The target is pyrroloquinoline quinone biosynthesis protein PqqD from unclassified Theionarchaea, possibly a single domain of it.

Target sequence: MKAKLRKGVRIRPEAFGGVVQIKDGGAFQVDPIGFDIISQIKEGIEIDHIIKNMKEKYEDSPKVEEDIHKFTQKLVEEGVIEIEKE

Starting nanobody, numbered sequentially along the chain: QVQLVESGGGLVQAGGSLRLSCAVSGRTFDVNIIGWFRQAPGKEREFVAGIRWSDGSTYVADSAKGRFTISRDNAKNSVYLQMDSLKPEDTALYYCAALTSPFILDFDKRDGYDYWGQGTQVTVSS

The two are predicted to dock like this:
Amino acid sequence: MKAKLRKGVRIRPEAFGGVVQIKDGGAFQVDPIGFDIISQIKEGIEIDHIIKNMKEKYEDSPKVEEDIHKFTQKLVEEGVIEIEKE
Amino acid sequence: QVQLVESGGGLVQAGGSLRLSCAVSGRTFDVNIIGWFRQAPGKEREFVAGIRWSDGSTYVADSAKGRFTISRDNAKNSVYLQMDSLKPEDTALYYCAALTSPFILDFDKRDGYDYWGQGTQVTVSS
């Protein structure tokens, strides 16, 4: 499964993590882990590979996979990313 | 699934104190942020204070700074709102809410909270 940033979405690194700006909309803040995930999506890395990368970097647990899926679902709902068709 | 139950509301004189409690149950390891909101009659629900579950960091709305303190007791899965120097304008229905989206840092955005309690009434008389 592959996702991409929606048109007009911008991301900016910050000391606390990062800021995500939505076209014609608001902004919200993410922690460093969230910013890492969004940055990988921007680079075109598939979600299954993002999960693998984050498990190696932080913790190899089912919680990491659950969190990434929940976060990406939230990003879709907020208009930050879209899921590409197969 | 997360359940939230508020308690500790009541009638108090201006200048008085009250402590609200929020009992958190269900999938508590899914909780990112617990927030307190309030809604006065004819007004929109507004953020009061929030606490991040993982590290205990807090954020307090300007209207409550210096008067309200949010804290937690991890052993009891409970969050507390200590309200001091209460004013009549603090009269409202107070809600506890859970933000369960991981990695989000927006304490004060109501639409980010996905589980809500039923509310506890606080009435401050002059």

All structures and outcomes here are computed rather than measured, so every effect on binding is a prediction.

What happens with T100V+S101K? In the binder's CDR3 loop, T100 hydrogen-bonds to target K70 and S101 rests against target K74.

Result: The candidate ranks far lower and cannot be placed reliably on the target. Valine lacks the hydrogen-bonding hydroxyl, and the new lysine may be repelled by the target's lysines.

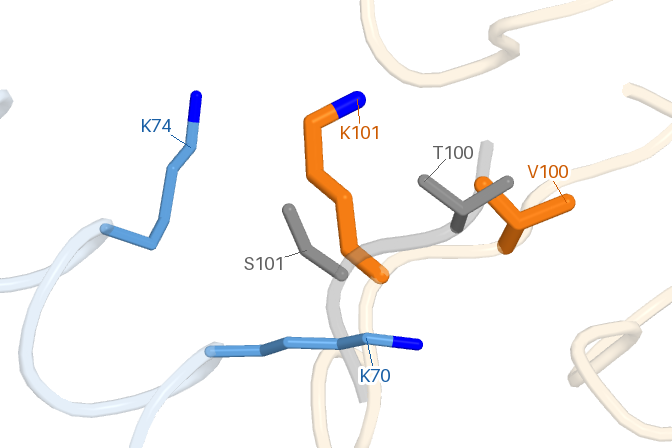
T100V+S101K near target K70 and K74, with old side chains gray, new ones orange and target residues blue. Dashes in these pictures mark polar contacts in a single prediction; some don't hold up in repeat predictions, and the text doesn't count them.

How does P102N+F103S+D114G fare? All are in CDR3: P102 touches target D67, K70 and F71, while D114 has no lasting contact. F103 lies among target I33, G34, I37, D67 and F71 and forms a backbone hydrogen bond with target D31.

Result: The predicted effect is strongly negative, with no dependable binding position. Serine probably leaves the largely hydrophobic pocket around binder position 103 empty, though the other changes may contribute.

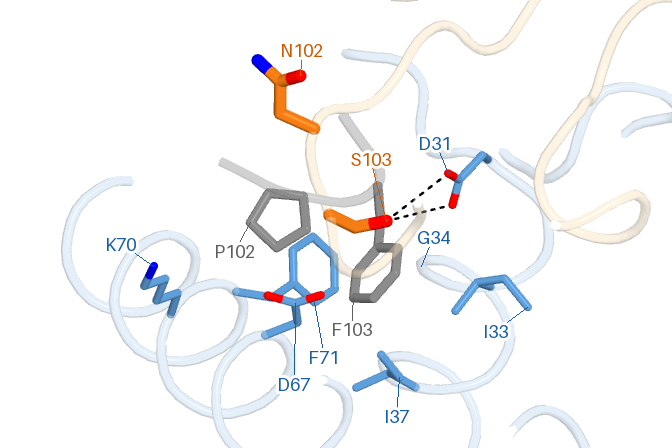
P102N+F103S beside target D31, I33, I37, D67 and F71.

What about F29Y+F103I? The binder's F29, in CDR1, leans on target K63, and F103 occupies the pocket.

Result: Again the candidate ranks far lower, and its placement is uncertain. Isoleucine is hydrophobic, but branching near the backbone may suit the pocket poorly; F29Y is not tested separately.

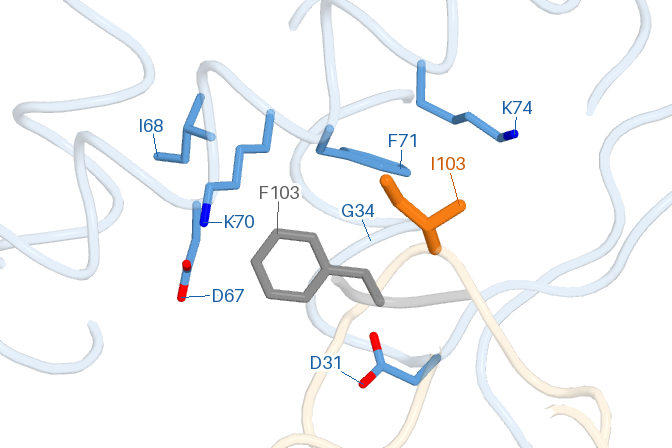
F103I with target D31, G34, D67 and F71.

What does R27K+F29W+P102S do? In CDR1, R27 forms a salt bridge with target E66 and F29 meets target K63; P102 contacts target D67, K70 and F71.

Result: It ranks much lower. Both new CDR1 residues lose contact, serine touches only target D67, and binder R52 loses its salt bridge to target D31. Without proline's rigid ring, the loop may sit differently.

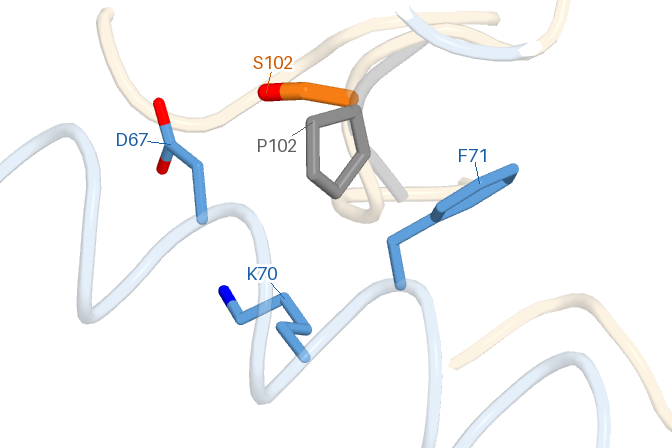
P102S near target D67, K70 and F71.

How does CDR3 respond to L99D+K109R+R110P? Of these binder residues, only K109 has a steady contact, a hydrogen bond to the backbone of target A27.

Result: The ranking is essentially unchanged, so the starting design stays. Binder D99 and R109 form salt bridges with target K74 and E78, respectively, perhaps offset by lost contacts with target D31, K63 and F71.

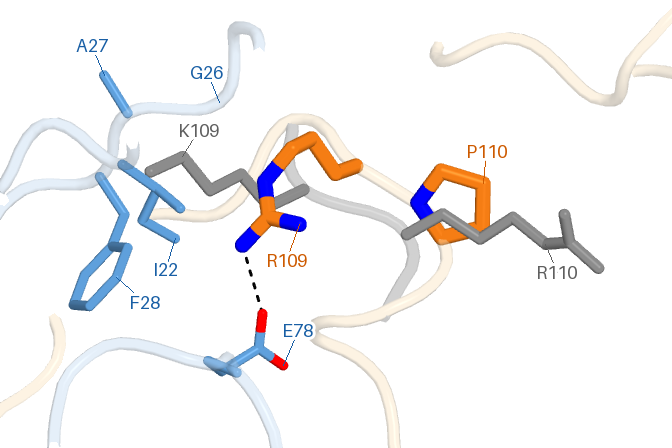
K109R+R110P near target A27, F28 and E78, with the old binder laid onto the new pose.

What follows from R52H+L105M? R52, in CDR2, pairs with target D31. L105, in CDR3, touches target F16, Q29, V30 and D31 and forms a backbone hydrogen bond with that Q29.

Result: The predicted effect is neutral, and neither change is kept. The salt bridge disappears, suggesting it is dispensable. Methionine, hydrophobic and flexible, retains leucine's contacts except target F16.

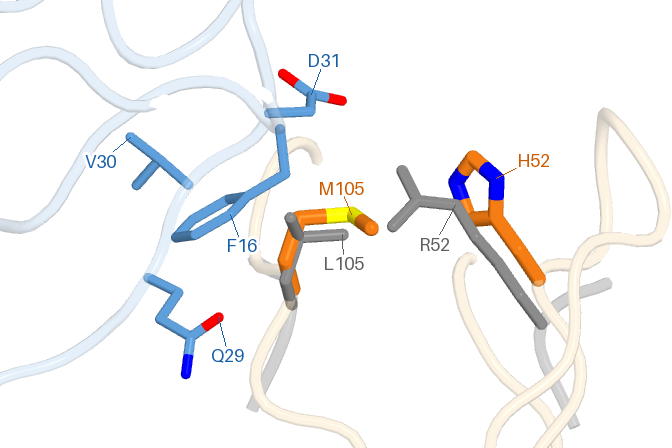
R52H+L105M with target F16, Q29, V30 and D31.

Where does S101T+F103Y rank? Binder S101 touches only target K74, while F103 fills the pocket beside target F71.

Result: It ranks higher and becomes the best design so far. Tyrosine preserves the pocket contacts, and threonine adds target F71, which binder P102 stops touching. Threonine's extra methyl may improve the fit, although either change could be responsible.

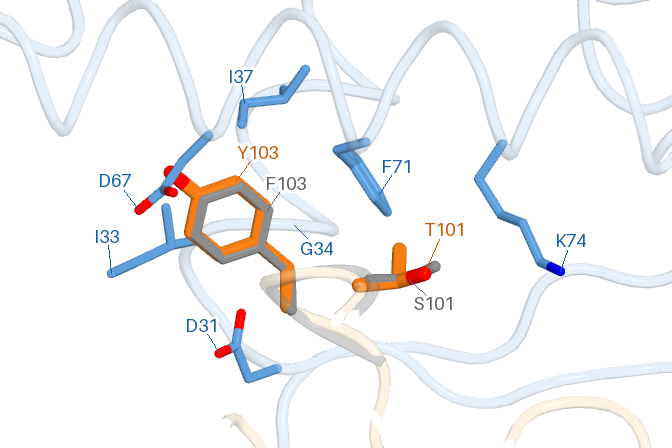
S101T+F103Y among target D31, I33, I37, F71 and K74.

What does T101L do on its own? The binder's T101 lies against target F71 and K74.

Result: The predicted effect is negative. Leucine keeps target K74 but loses F71, suggesting that threonine's compact shape matters more here than added hydrophobic bulk.

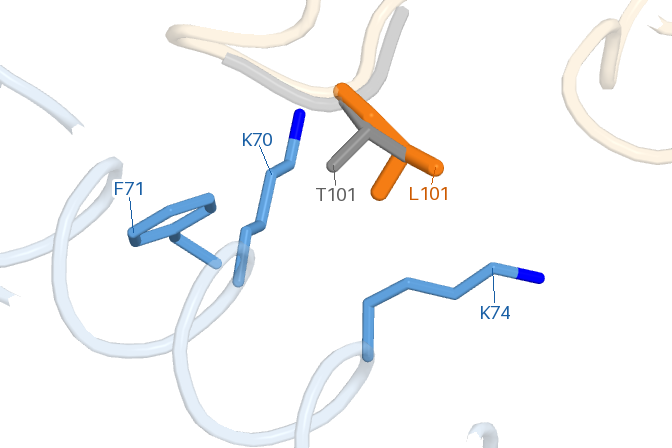
T101L beside target K70, F71 and K74.

How about P102I+Y103F? Binder P102 now contacts target D67 and K70, and Y103 sits in the pocket.

Result: This candidate ranks far lower. Phenylalanine keeps the pocket contacts, but isoleucine reaches only target D67, and binder I104 leaves target F28. Losing proline's hold on the loop's shape is the likelier cause.

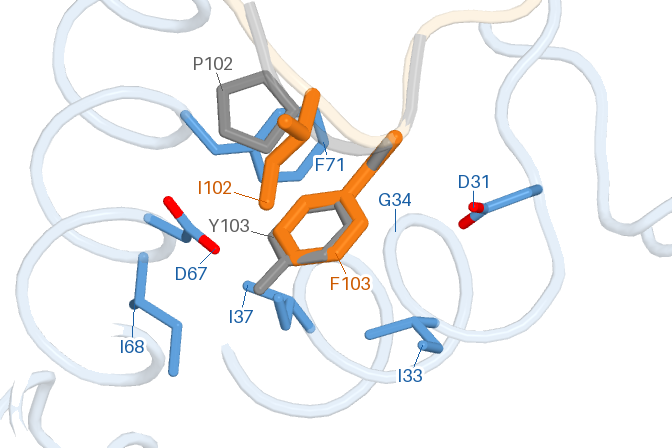
P102I+Y103F with target D31, I33, I37, D67 and F71.

What comes of P102K+Y103K+L105H? These binder positions contact, respectively, target D67 and K70, the pocket, and the patch around target F16 and V30.

Result: The predicted effect is heavily negative, and no trustworthy arrangement emerges. Putting charged or polar groups at several closely fitted positions probably disrupts the hydrophobic center of the interface.

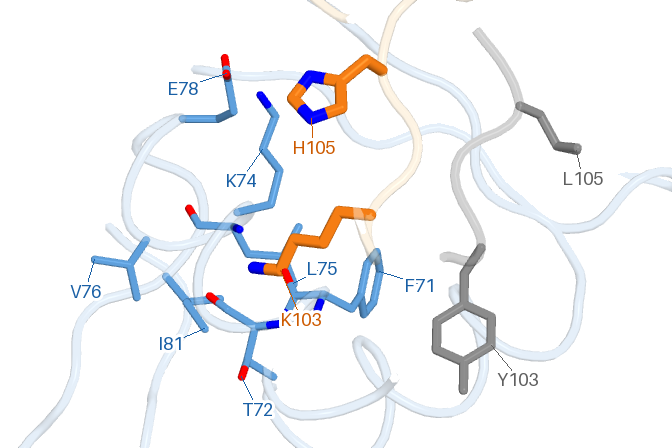
Y103K+L105H near target F71, K74, L75 and E78, with the variant laid onto the earlier design's pose.

What is the effect of D106G? This CDR3 aspartate rests against target F28 and Q29 and hydrogen-bonds to the latter's backbone.

Result: The candidate ranks much lower. Glycine only grazes target Q29, and binder K109 loses its bond to target A27. Removing the side chain likely both frees the loop and weakens its attachment to this strand.

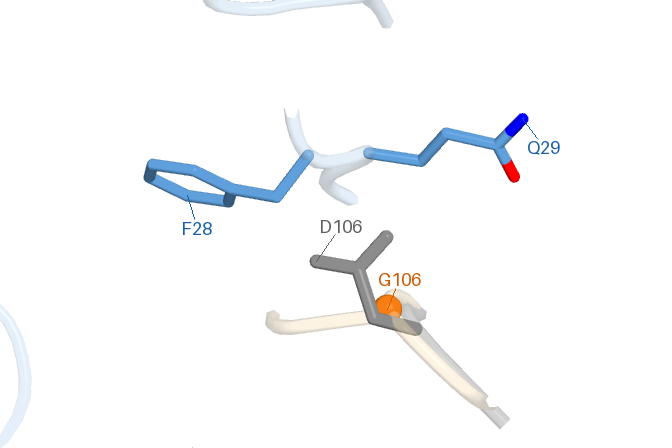
D106G beside target F28 and Q29.

And D106T, replacing the same aspartate against target F28 and Q29?

Result: The predicted effect is positive, making this the best design so far. Threonine keeps the F28 contact and the hydrogen bond to the Q29 backbone. Binder D114 gains a salt bridge with target K74, while binder K109 releases target A27. A small, uncharged hydrogen-bonding residue plausibly suits a spot beside an aromatic ring.

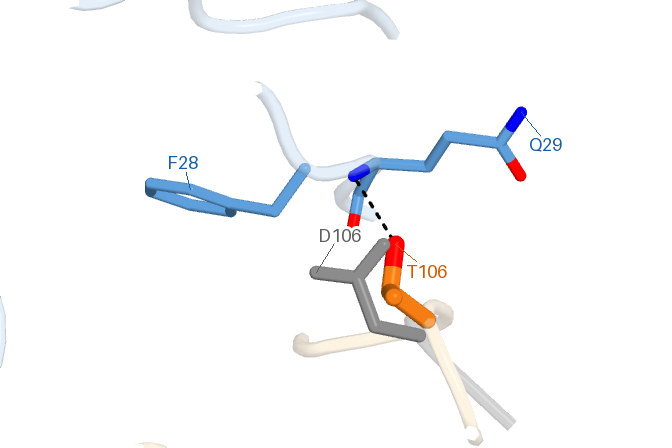
D106T against target F28 and Q29.

How does Y103R+I104L compare? Binder Y103 occupies the pocket, and its neighbor I104 touches target F28 and F71.

Result: It ranks far lower. Leucine keeps both contacts, while arginine forms salt bridges with target D31 and D67 but no longer reaches I37. Charge pairing at the rim may be a poor substitute for hydrophobic filling, though I104L could share the cost.

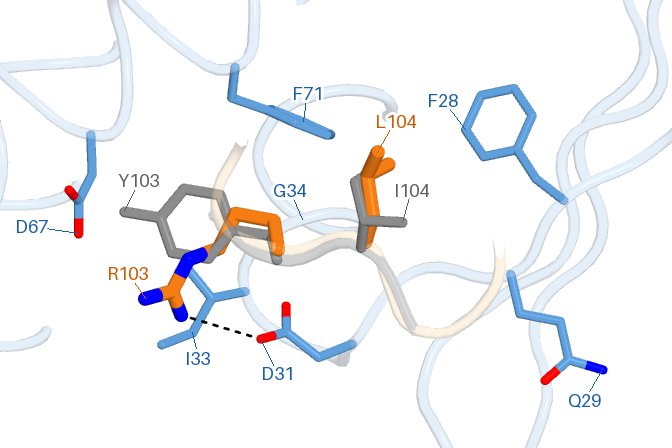
Y103R+I104L with target F28, D31, D67 and F71.

What happens with T100D+Y103V+T106H? Binder T100 hydrogen-bonds to target K70, Y103 fills the pocket, and T106 contacts target F28 and the Q29 backbone.

Result: The predicted effect is strongly negative, with the binding position unresolved. Valine may be too short for the pocket and histidine too bulky for the strand, but their effects cannot be separated.

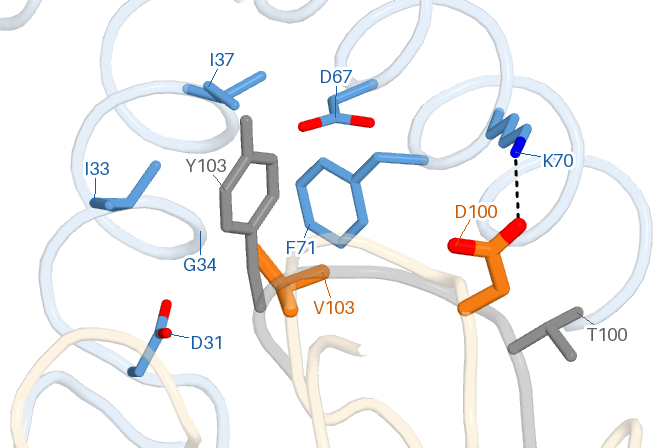
T100D+Y103V near target D31, I37, D67, K70 and F71.

What does F29Q+Y103F+D111P bring? Binder F29 now only brushes target K63, and Y103 is in the pocket. D111, in CDR3, makes a backbone hydrogen bond to target K74 but lies near the like-charged target E78.

Result: The candidate ranks higher, and all its changes pass into the best design so far. Glutamine makes no lasting contact, phenylalanine retains the pocket contacts, and proline nestles against target F28, K74 and E78. Binder R110 gains target F28 and a salt bridge with target D24, while binder T100 loses a hydrogen bond to target K70. Replacing a repelled charge with a snug ring may explain the gain, though no change is isolated.

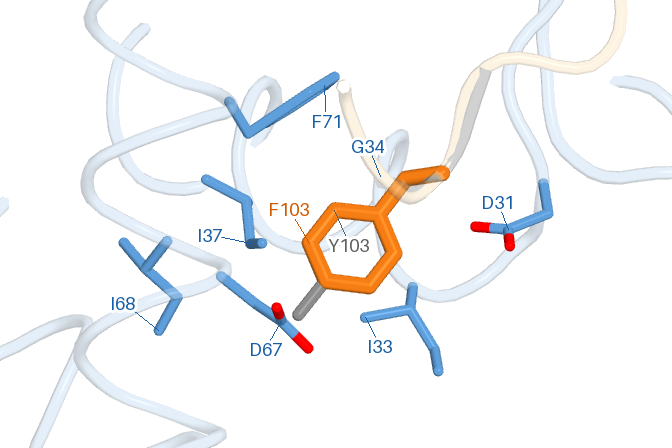
Y103F among target D31, I33, I37, D67 and F71.

Where does F103L+P111T land? Binder F103 fills the pocket, and P111 meets target F28, K74 and E78.

Result: It ranks about level and is not adopted. Leucine loses target I37 and D67, while threonine trades proline's contacts for a hydrogen bond to target E78. New backbone hydrogen bonds to target Q29 and K70 may compensate.

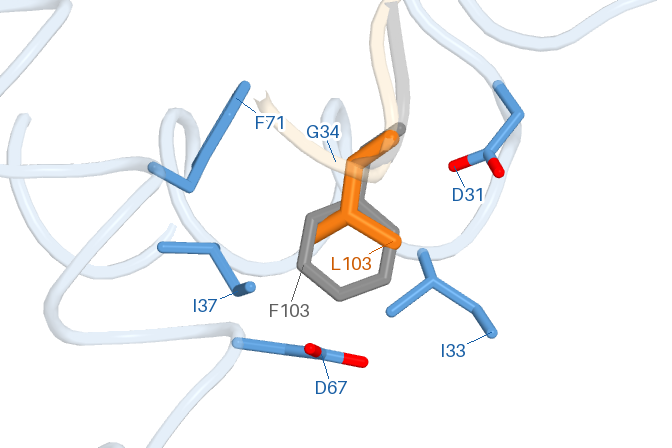
F103L with target D31, I33, I37, D67 and F71.

What about L105F alone? The binder's leucine touches target F16, Q29, V30 and D31.

Result: The predicted effect is large and negative. Phenylalanine keeps the backbone bond to target Q29 but loses D31; binder T106 also leaves target F28, and binder R110 leaves target D24. The rigid ring probably displaces the loop.

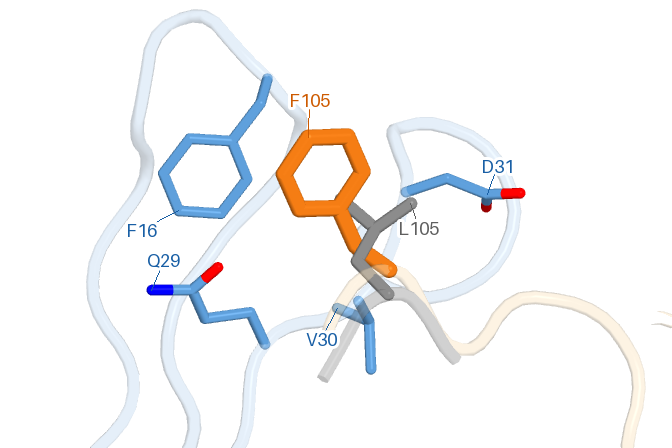
L105F beside target F16, Q29, V30 and D31.

How does L105R+G112V fare? Binder L105 covers that same patch, and the backbone of G112, in CDR3, hydrogen-bonds to target K74 and E78.

Result: It ranks lower. Arginine preserves leucine's contacts, but valine merely touches target E78, and binder I104 loses target F28 and F71. Either a charge on the hydrophobic patch or a side chain replacing glycine could shift the loop.

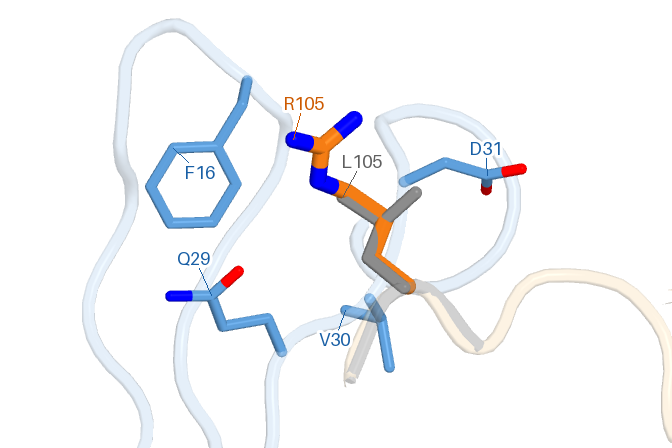
L105R with target F16, Q29, V30 and D31.

The best design overall carries F29Q+S101T+D106T+D111P, with position 103 back at phenylalanine. It ranks far higher than the start, and its interface is predicted with confidence.

Final sequence: QVQLVESGGGLVQAGGSLRLSCAVSGRTQDVNIIGWFRQAPGKEREFVAGIRWSDGSTYVADSAKGRFTISRDNAKNSVYLQMDSLKPEDTALYYCAALTTPFILTFDKRPGYDYWGQGTQVTVSS

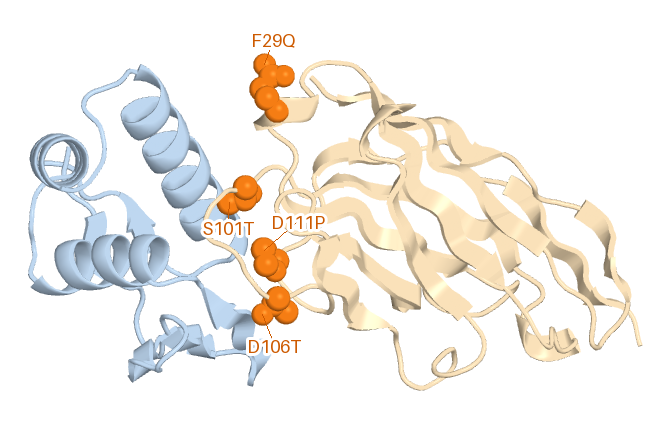
The whole final complex, with the target pale blue, the binder pale orange and side chains that differ from the start as orange spheres.

For this target, the predictions favor a CDR3 loop that fills the pocket by target I33, I37 and F71 and forms backbone hydrogen bonds with target Q29 and D31. Binder position 103 does best with phenylalanine or tyrosine, with leucine tolerated in one combination. Around it, the favored binder residues are compact threonine at 101, proline at 102, hydrophobic isoleucine at 104, leucine or perhaps methionine at 105, and hydrogen-bonding threonine at 106. Binder P111 and G112 fit against target K74 and E78, flanked by salt bridges from binder R110 and D114.

The predictions argue against leucine at binder position 101, phenylalanine at 105 and glycine at 106. Every candidate that replaces P102, or puts a small, beta-branched or charged residue at 103, ranks far lower, although always alongside other changes. Extra salt bridges appear to offer little when they come at the expense of the hydrophobic fit.